Engineer: The target is an ArsR family transcriptional regulator from an Acidobacteriota bacterium, possibly just one domain of it.

Target sequence: MAERMIEDVRHEAERGTLLFCLILRKLEWMPFTELRKQMARQGYPMGDAQLQFHLNYLSQGGYVETDTLRSGRVLVEMKRVRATKRAVDLHDGRIPSDPGVAF

Starting nanobody, numbered sequentially along the chain: QVQLVESGGGLVQAGGSLTLSCVASGRTFGIGTMGWFRQAPGKEREFVAAISSVLDRTNYADSVKGRFTISRDDAKNTVYLQMNSLKPEETAVYYCAATSTFRPPRRPEEYSYWGQGTQVTVSS

A model of the two together, with the target as the first chain:
Amino acid sequence: MAERMIEDVRHEAERGTLLFCLILRKLEWMPFTELRKQMARQGYPMGDAQLQFHLNYLSQGGYVETDTLRSGRVLVEMKRVRATKRAVDLHDGRIPSDPGVAF
Amino acid sequence: QVQLVESGGGLVQAGGSLTLSCVASGRTFGIGTMGWFRQAPGKEREFVAAISSVLDRTNYADSVKGRFTISRDDAKNTVYLQMNSLKPEETAVYYCAATSTFRPPRRPEEYSYWGQGTQVTVSS
């Protein structure tokens, strides 16, 4: 078993778990910090870079949307993400499966 | 790894009301839909109602629309079935069921987890 194949399986599971956490949020916006906490609870702790790597993949597939909120008084940047209806259809098997996502 | 426990069954007069509860426990992370089926003696298990955990989606059997209401309390991992205007032919064992999909399916073979059932008896 090649190490690259093992890494691919983990990435696929991480993306599936990310989508499931977001779907359970009823497709509402979730801050990146909260999503990382949820992922850690599911056994997939990850840093900001790894999270962004996965969210780029999922965004390209149309499964998530991201935005950035800024506070004018404190100049605090808050990145947020939500799942789309397409993510629900992917999970339920109503659209073709994605090899980069394992539920 | 998911356990479903029904409660609230019993004897009720025709025209009466009853509320069933189903508590899910264990690894509930993967549950997308919970619902109710019923089985009268000598008959096949039939769909009653189901509710999505995340979508504003409910499904009802035609025979119960307008009389039964399914709802959920996400904090308690509990689904309720309010049954009004009960008829004697609704006497059955009522089963809670759960599955991973978020759009509520109607067929029993699409449900992965099942409770032990609770008896509802509607006297005439």

Analyst: All structures and binding effects here are computed, and none is measured.

Engineer: What's the binding outcome of F29Q with F102H in the nanobody?

Analyst: A predicted reduction. The binder's F29, in CDR1, rests on the target's F20, C21, L24 and Q42. Its F102, in CDR3, lies against the target's F20, I23, L24, V88 and H91, with a backbone hydrogen bond to D92. The mutant has no reliable pose. Polar side chains probably suit this oily helical surface poorly, though the pair's effects can't be separated.

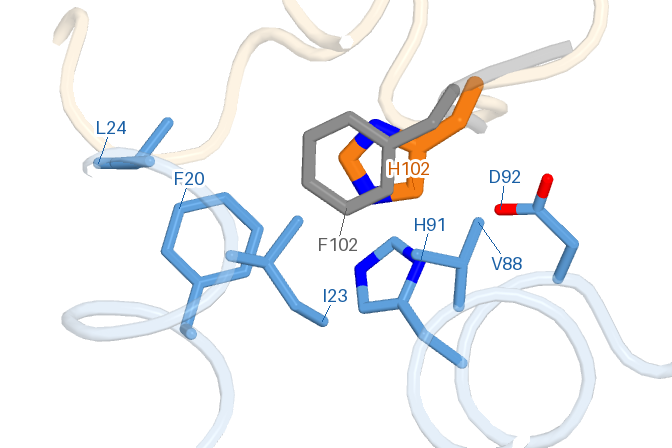
F102H laid onto the earlier design's pose near target F20, I23, L24, V88, H91 and D92, with the old side chain gray, the new one orange and target residues blue. In every panel, a dashed line is a polar contact in that particular model; the text goes by what most predictions agree on, which may be fewer bonds.

Engineer: Would I regret ordering V54D with S100L?

Analyst: Probably; predicted binding gets worse. The binder's V54, in CDR2, sits against the target's I23, L24 and K26, while its S100, in CDR3, only grazes the target's H91. No dependable pose emerges. Placing a charge against hydrophobic residues could be costly even with a lysine nearby, but the leucine may contribute too.

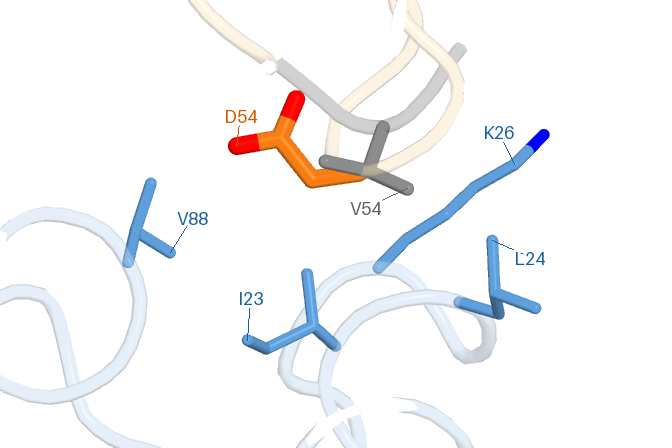
V54D beside target I23, L24, K26 and V88.

Engineer: Report the expected outcome of L55V relative to the running best.

Analyst: Likely impaired. The binder's L55, in CDR2, leans on the target's V88, and with valine the complex can't be placed with confidence. Valine is hydrophobic too, but shorter and branched nearer the backbone, so reach or shape seems to matter.

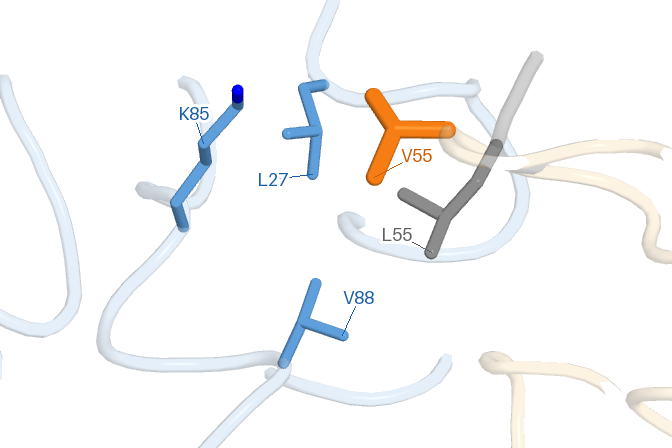
L55V beside target L27, K85 and V88.

Engineer: What do S53W and S100K together do to affinity?

Analyst: They lower it, in the prediction. The binder's S53, in CDR2, only brushes the target's L24 and K26, and its S100 brushes the target's H91. The mutant's pose is uncertain. Larger side chains might crowd the interface, but such faint contacts explain little.

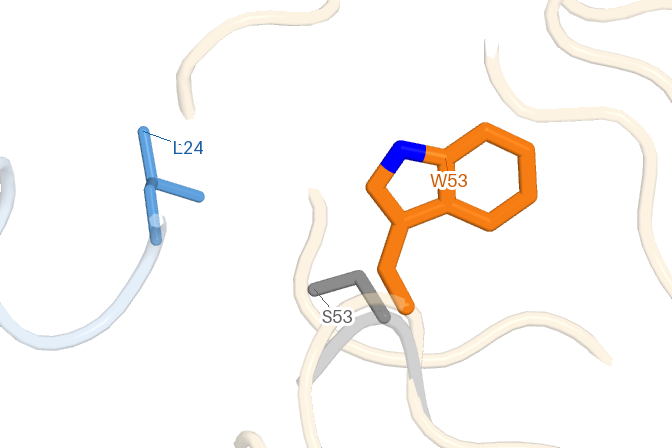
S53W beside target L24.

Engineer: Is F29L with F102Y harmful or helpful to the complex?

Analyst: Harmful, as modelled, with no trustworthy pose. Both binder phenylalanines normally cover the target's F20 and L24. Leucine stays oily but gives up the flat ring, while tyrosine keeps the ring and adds a hydroxyl. Either could disturb the fit.

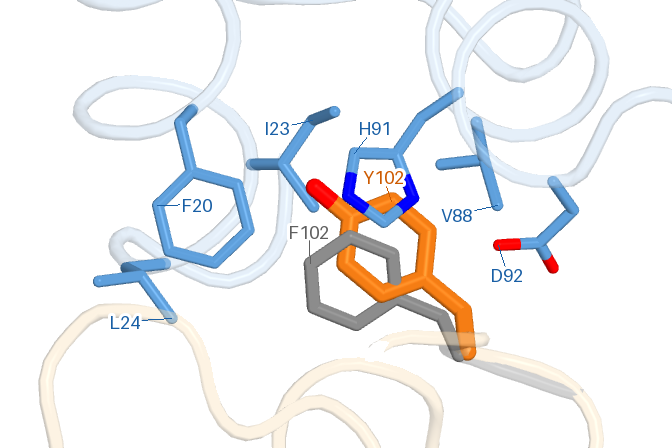
F102Y laid onto the earlier design's pose near target F20, I23, L24, V88, H91 and D92.

Engineer: How does binding come out with F29W and F102S?

Analyst: Reduced, by the prediction, and the pose is again unresolved. Serine can't cover the target's F20, I23, L24 and V88 as the binder's F102 does, and tryptophan needs more room than its F29. The lost ring is a plausible cause, though it isn't isolated.

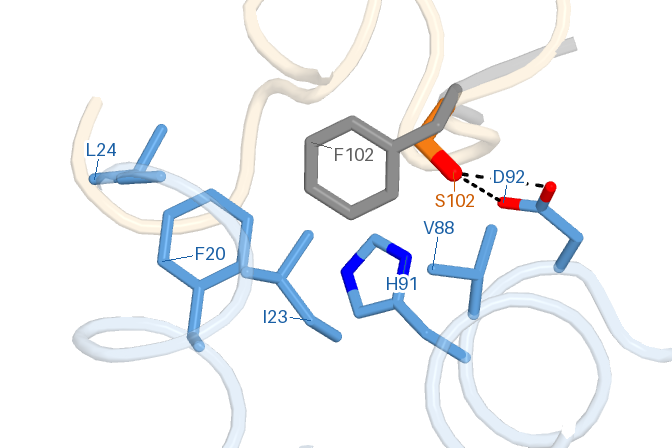
F102S beside target F20, I23, L24, V88, H91 and D92.

Engineer: Is T101H something I'd regret ordering?

Analyst: No, it improves predicted binding and becomes the running best. This CDR3 residue rests against the target's D92 as either threonine or histidine. The ring may offer a broader polar surface to the aspartate, but the contacts don't show a clear reason for the gain.

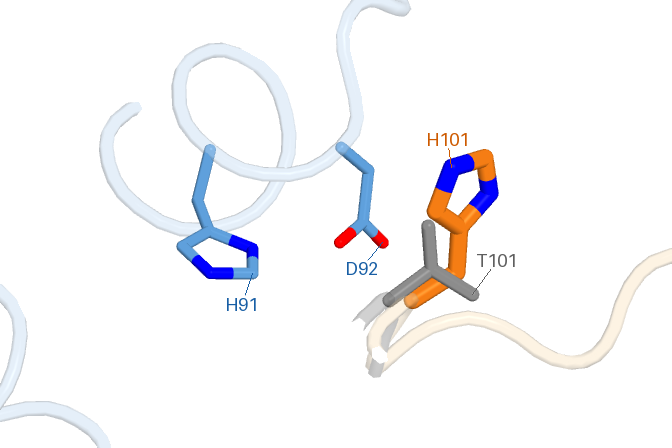
T101H beside target H91 and D92.

Engineer: What should I expect from R103Y relative to the running best?

Analyst: Likely comparable binding. The binder's R103, in CDR3, contacts the target's V88 and R94, forms a salt bridge with D89 and makes a backbone hydrogen bond to D92. It also holds a positive charge near the target's R94.

Tyrosine removes that like-charge pairing, trades the salt bridge for a hydrogen bond and adds packing against the target's D92. Elsewhere, the binder's F29 gains contact with the target's L24 and Q42, and its V54 with the target's I23. Gains and losses may cancel, and the running best keeps arginine.

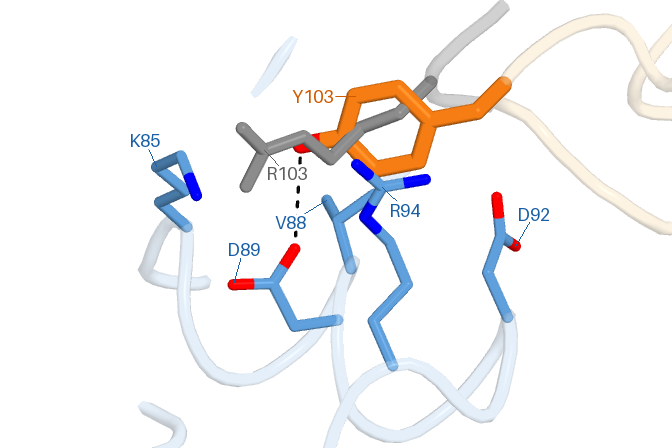
R103Y beside target K85, V88, D89, D92 and R94.

Engineer: What does S100T with R103K do to affinity?

Analyst: It lowers the computed affinity and leaves no convincing pose. Lysine keeps the charge near the target's R94 but lacks arginine's flat, hydrogen-bonding tip for the target's D89. Threonine adds a branch where the binder's S100 skims the target's H91 and D92. Either might be responsible.

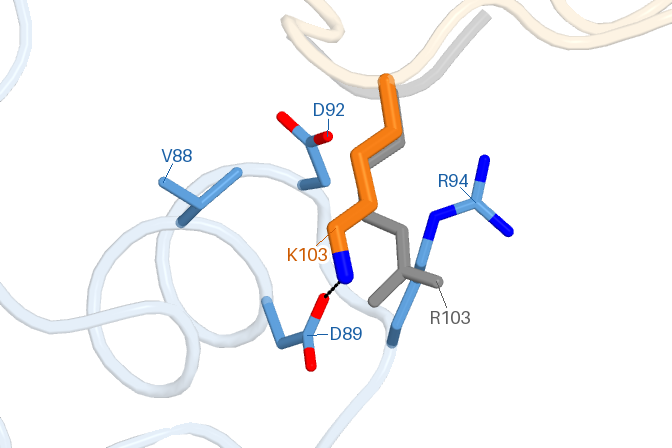
R103K beside target V88, D89, D92 and R94.

Engineer: Is L55M with R103P harmful or helpful?

Analyst: Very harmful, in the prediction, with no settled pose. The binder's L55 now contacts the target's L27 and V88, and methionine changes that shape. Proline at 103 can't form the salt bridge to the target's D89. It also restricts the backbone and lacks an amide hydrogen, which could upset the bond to the target's D92. Neither substitution is tested alone.

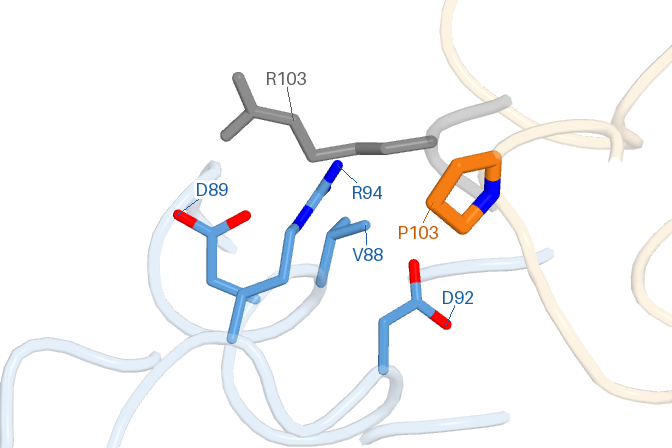
R103P beside target V88, D89, D92 and R94.

Engineer: What's the binding outcome of S53Q?

Analyst: A predicted reduction. The binder's S53 only just reaches the target's K26, and glutamine makes no lasting contact with the target. So small a loss hardly explains the result; a small residue may help CDR2 hold its shape.

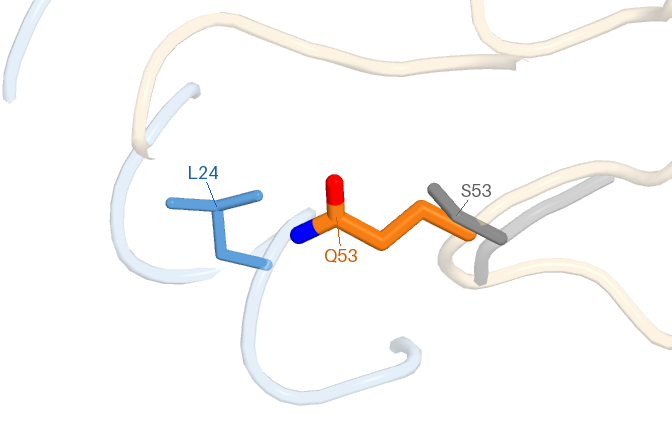
S53Q beside target L24.

Engineer: Would I regret ordering F102Y by itself?

Analyst: Probably; predicted binding gets much worse. The binder's F102 nestles against the target's F20, I23, L24 and H91, and with tyrosine no credible pose remains. The only chemical difference is a hydroxyl, which suggests a snug, nonpolar site with no room or partner for it.

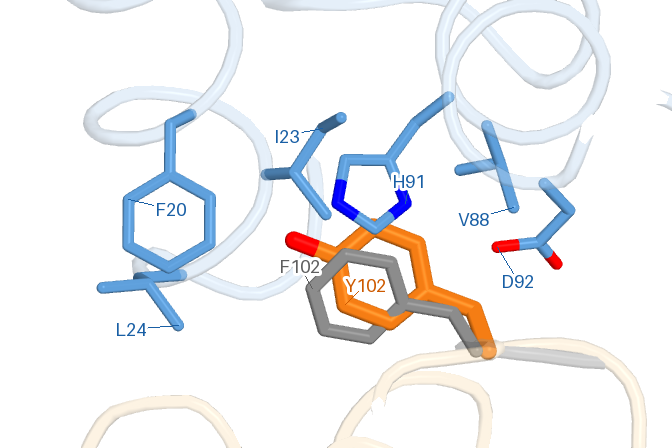
F102Y laid onto the earlier design's pose near target F20, I23, L24, V88, H91 and D92.

Engineer: Report the expected outcome of R57E with S100H.

Analyst: Likely improved, and both carry forward into the running best. The binder's R57, in CDR2, puts a positive charge near the target's K85. Glutamate reverses that charge, although it touches the lysine only lightly here. The binder's H100 skims the target's H91 and D92 just as serine does, and its F29 gains contact with the target's L24. Relief of repulsion is a reasonable explanation, but histidine's share is unknown.

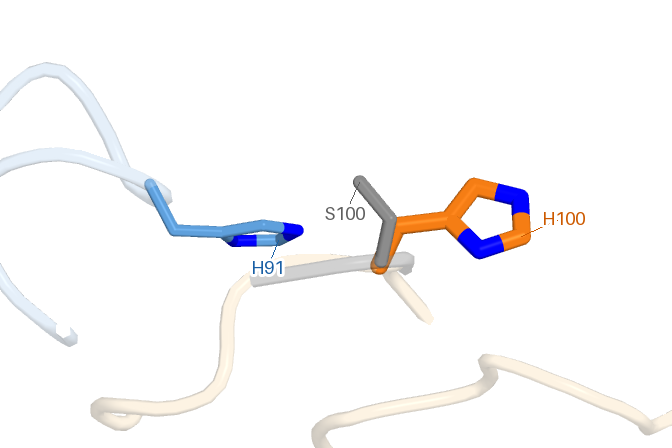
S100H beside target H91.

Engineer: What does F29Y with F102P do to affinity?

Analyst: It lowers it sharply, as modelled, and the pose becomes unreliable. Proline removes the ring that meets the target's F20, I23, L24 and H91, and may distort the backbone that bonds to D92. That fits the sensitivity of binder position 102, although the new hydroxyl at 29, near the target's F20 and L24, could add to the loss.

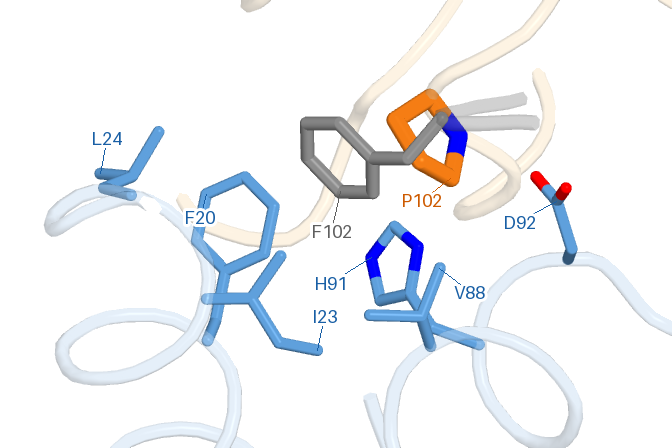
F102P beside target F20, I23, L24, V88, H91 and D92.

Engineer: Is H101T with R103Y harmful or helpful?

Analyst: Helpful, by the prediction, so this mutant is the running best. The restored threonine still rests on the target's D92. The binder's Y103 lies against the target's V88, D89, D92 and R94. It hydrogen-bonds to D89 and keeps the backbone bond to D92, while arginine's salt bridge, backbone bond to R94 and like-charge pairing all go. The binder's F102 regains the target's V88, and its L55 loses the target's L27.

Engineer: Yet R103Y alone is neutral earlier, and T101H helps.

Analyst: Those predictions come from designs without E57 and H100. The substitutions seem to depend on their neighbours, so neither gets sole credit here.

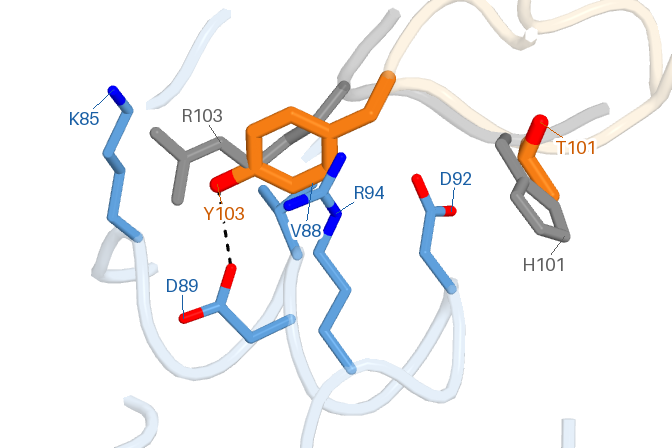
R103Y and H101T beside target K85, V88, D89, D92 and R94.

Engineer: What's the binding outcome of L55D with F102R?

Analyst: A large predicted reduction, with no well-defined pose. The binder's L55 and F102 both meet the target's V88, and F102 also covers its F20, I23 and L24. Both substitutions put charges on this hydrophobic surface, where shedding their water is probably expensive.

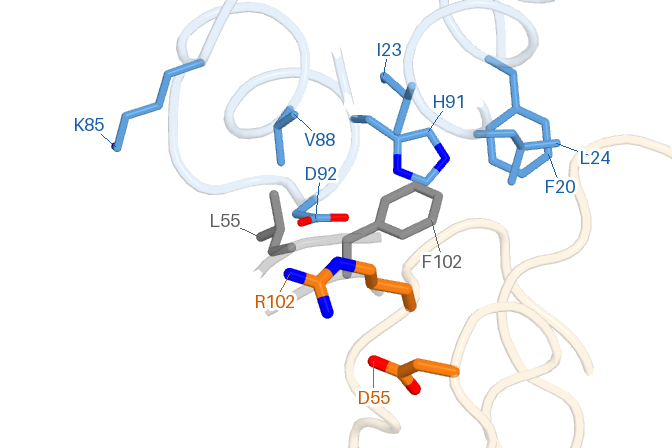
F102R and L55D beside target F20, I23, L24, K85, V88, H91 and D92.

Engineer: Would I regret ordering F29Y with E57M?

Analyst: Probably; predicted binding gets worse. Tyrosine at 29 keeps phenylalanine's contacts with the target's F20 and L24. The binder's E57, however, forms a salt bridge with the target's K85 in the running best, and methionine finds no steady partner. The lost bridge is the visible difference, though a cost from tyrosine can't be excluded.

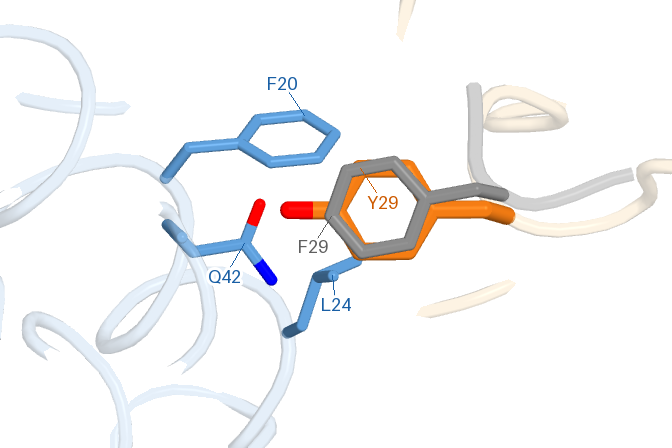
F29Y beside target F20, L24 and Q42.

Engineer: Which design comes out best overall?

Analyst: The one carrying R57E, S100H and R103Y, with threonine back at 101. It is predicted to bind far better than the start, with moderate confidence in the modelled interface.

Final sequence: QVQLVESGGGLVQAGGSLTLSCVASGRTFGIGTMGWFRQAPGKEREFVAAISSVLDETNYADSVKGRFTISRDDAKNTVYLQMNSLKPEETAVYYCAATHTFYPPRRPEEYSYWGQGTQVTVSS

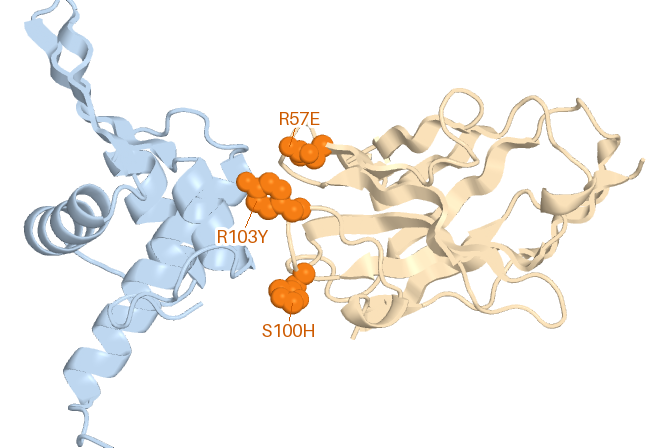
The whole final complex, with the target pale blue, the binder pale orange and the side chains that differ from the start as orange spheres.

Engineer: What does this target want from a binder?

Analyst: The predictions favor hydrophobic cover for the target's helical F20, I23, L24 and V88, supplied by the binder's F29, V54, L55 and F102. The evidence is clearest for phenylalanine at 102 and leucine at 55, where even conservative single substitutions hurt. Positions 29 and 54 change only in pairs, so their needs are less certain.

Around that patch, the predictions favor acidic partners for the target's lysines: binder E57 for K85, and framework D74 for the loop residue K26. In CDR3, the binder's T101 rests on the target's D92, and the backbones of its 102 and 103 hydrogen-bond to that residue. Tyrosine at 103 reaches the target's D89 without setting a positive charge beside its R94, though its predicted benefit depends on context. Histidine at 100 is accepted, with no separate evidence that it helps.

The predictions argue against charged or polar groups on the hydrophobic patch, proline at binder positions 102 and 103, and larger residues in place of the binder's S53.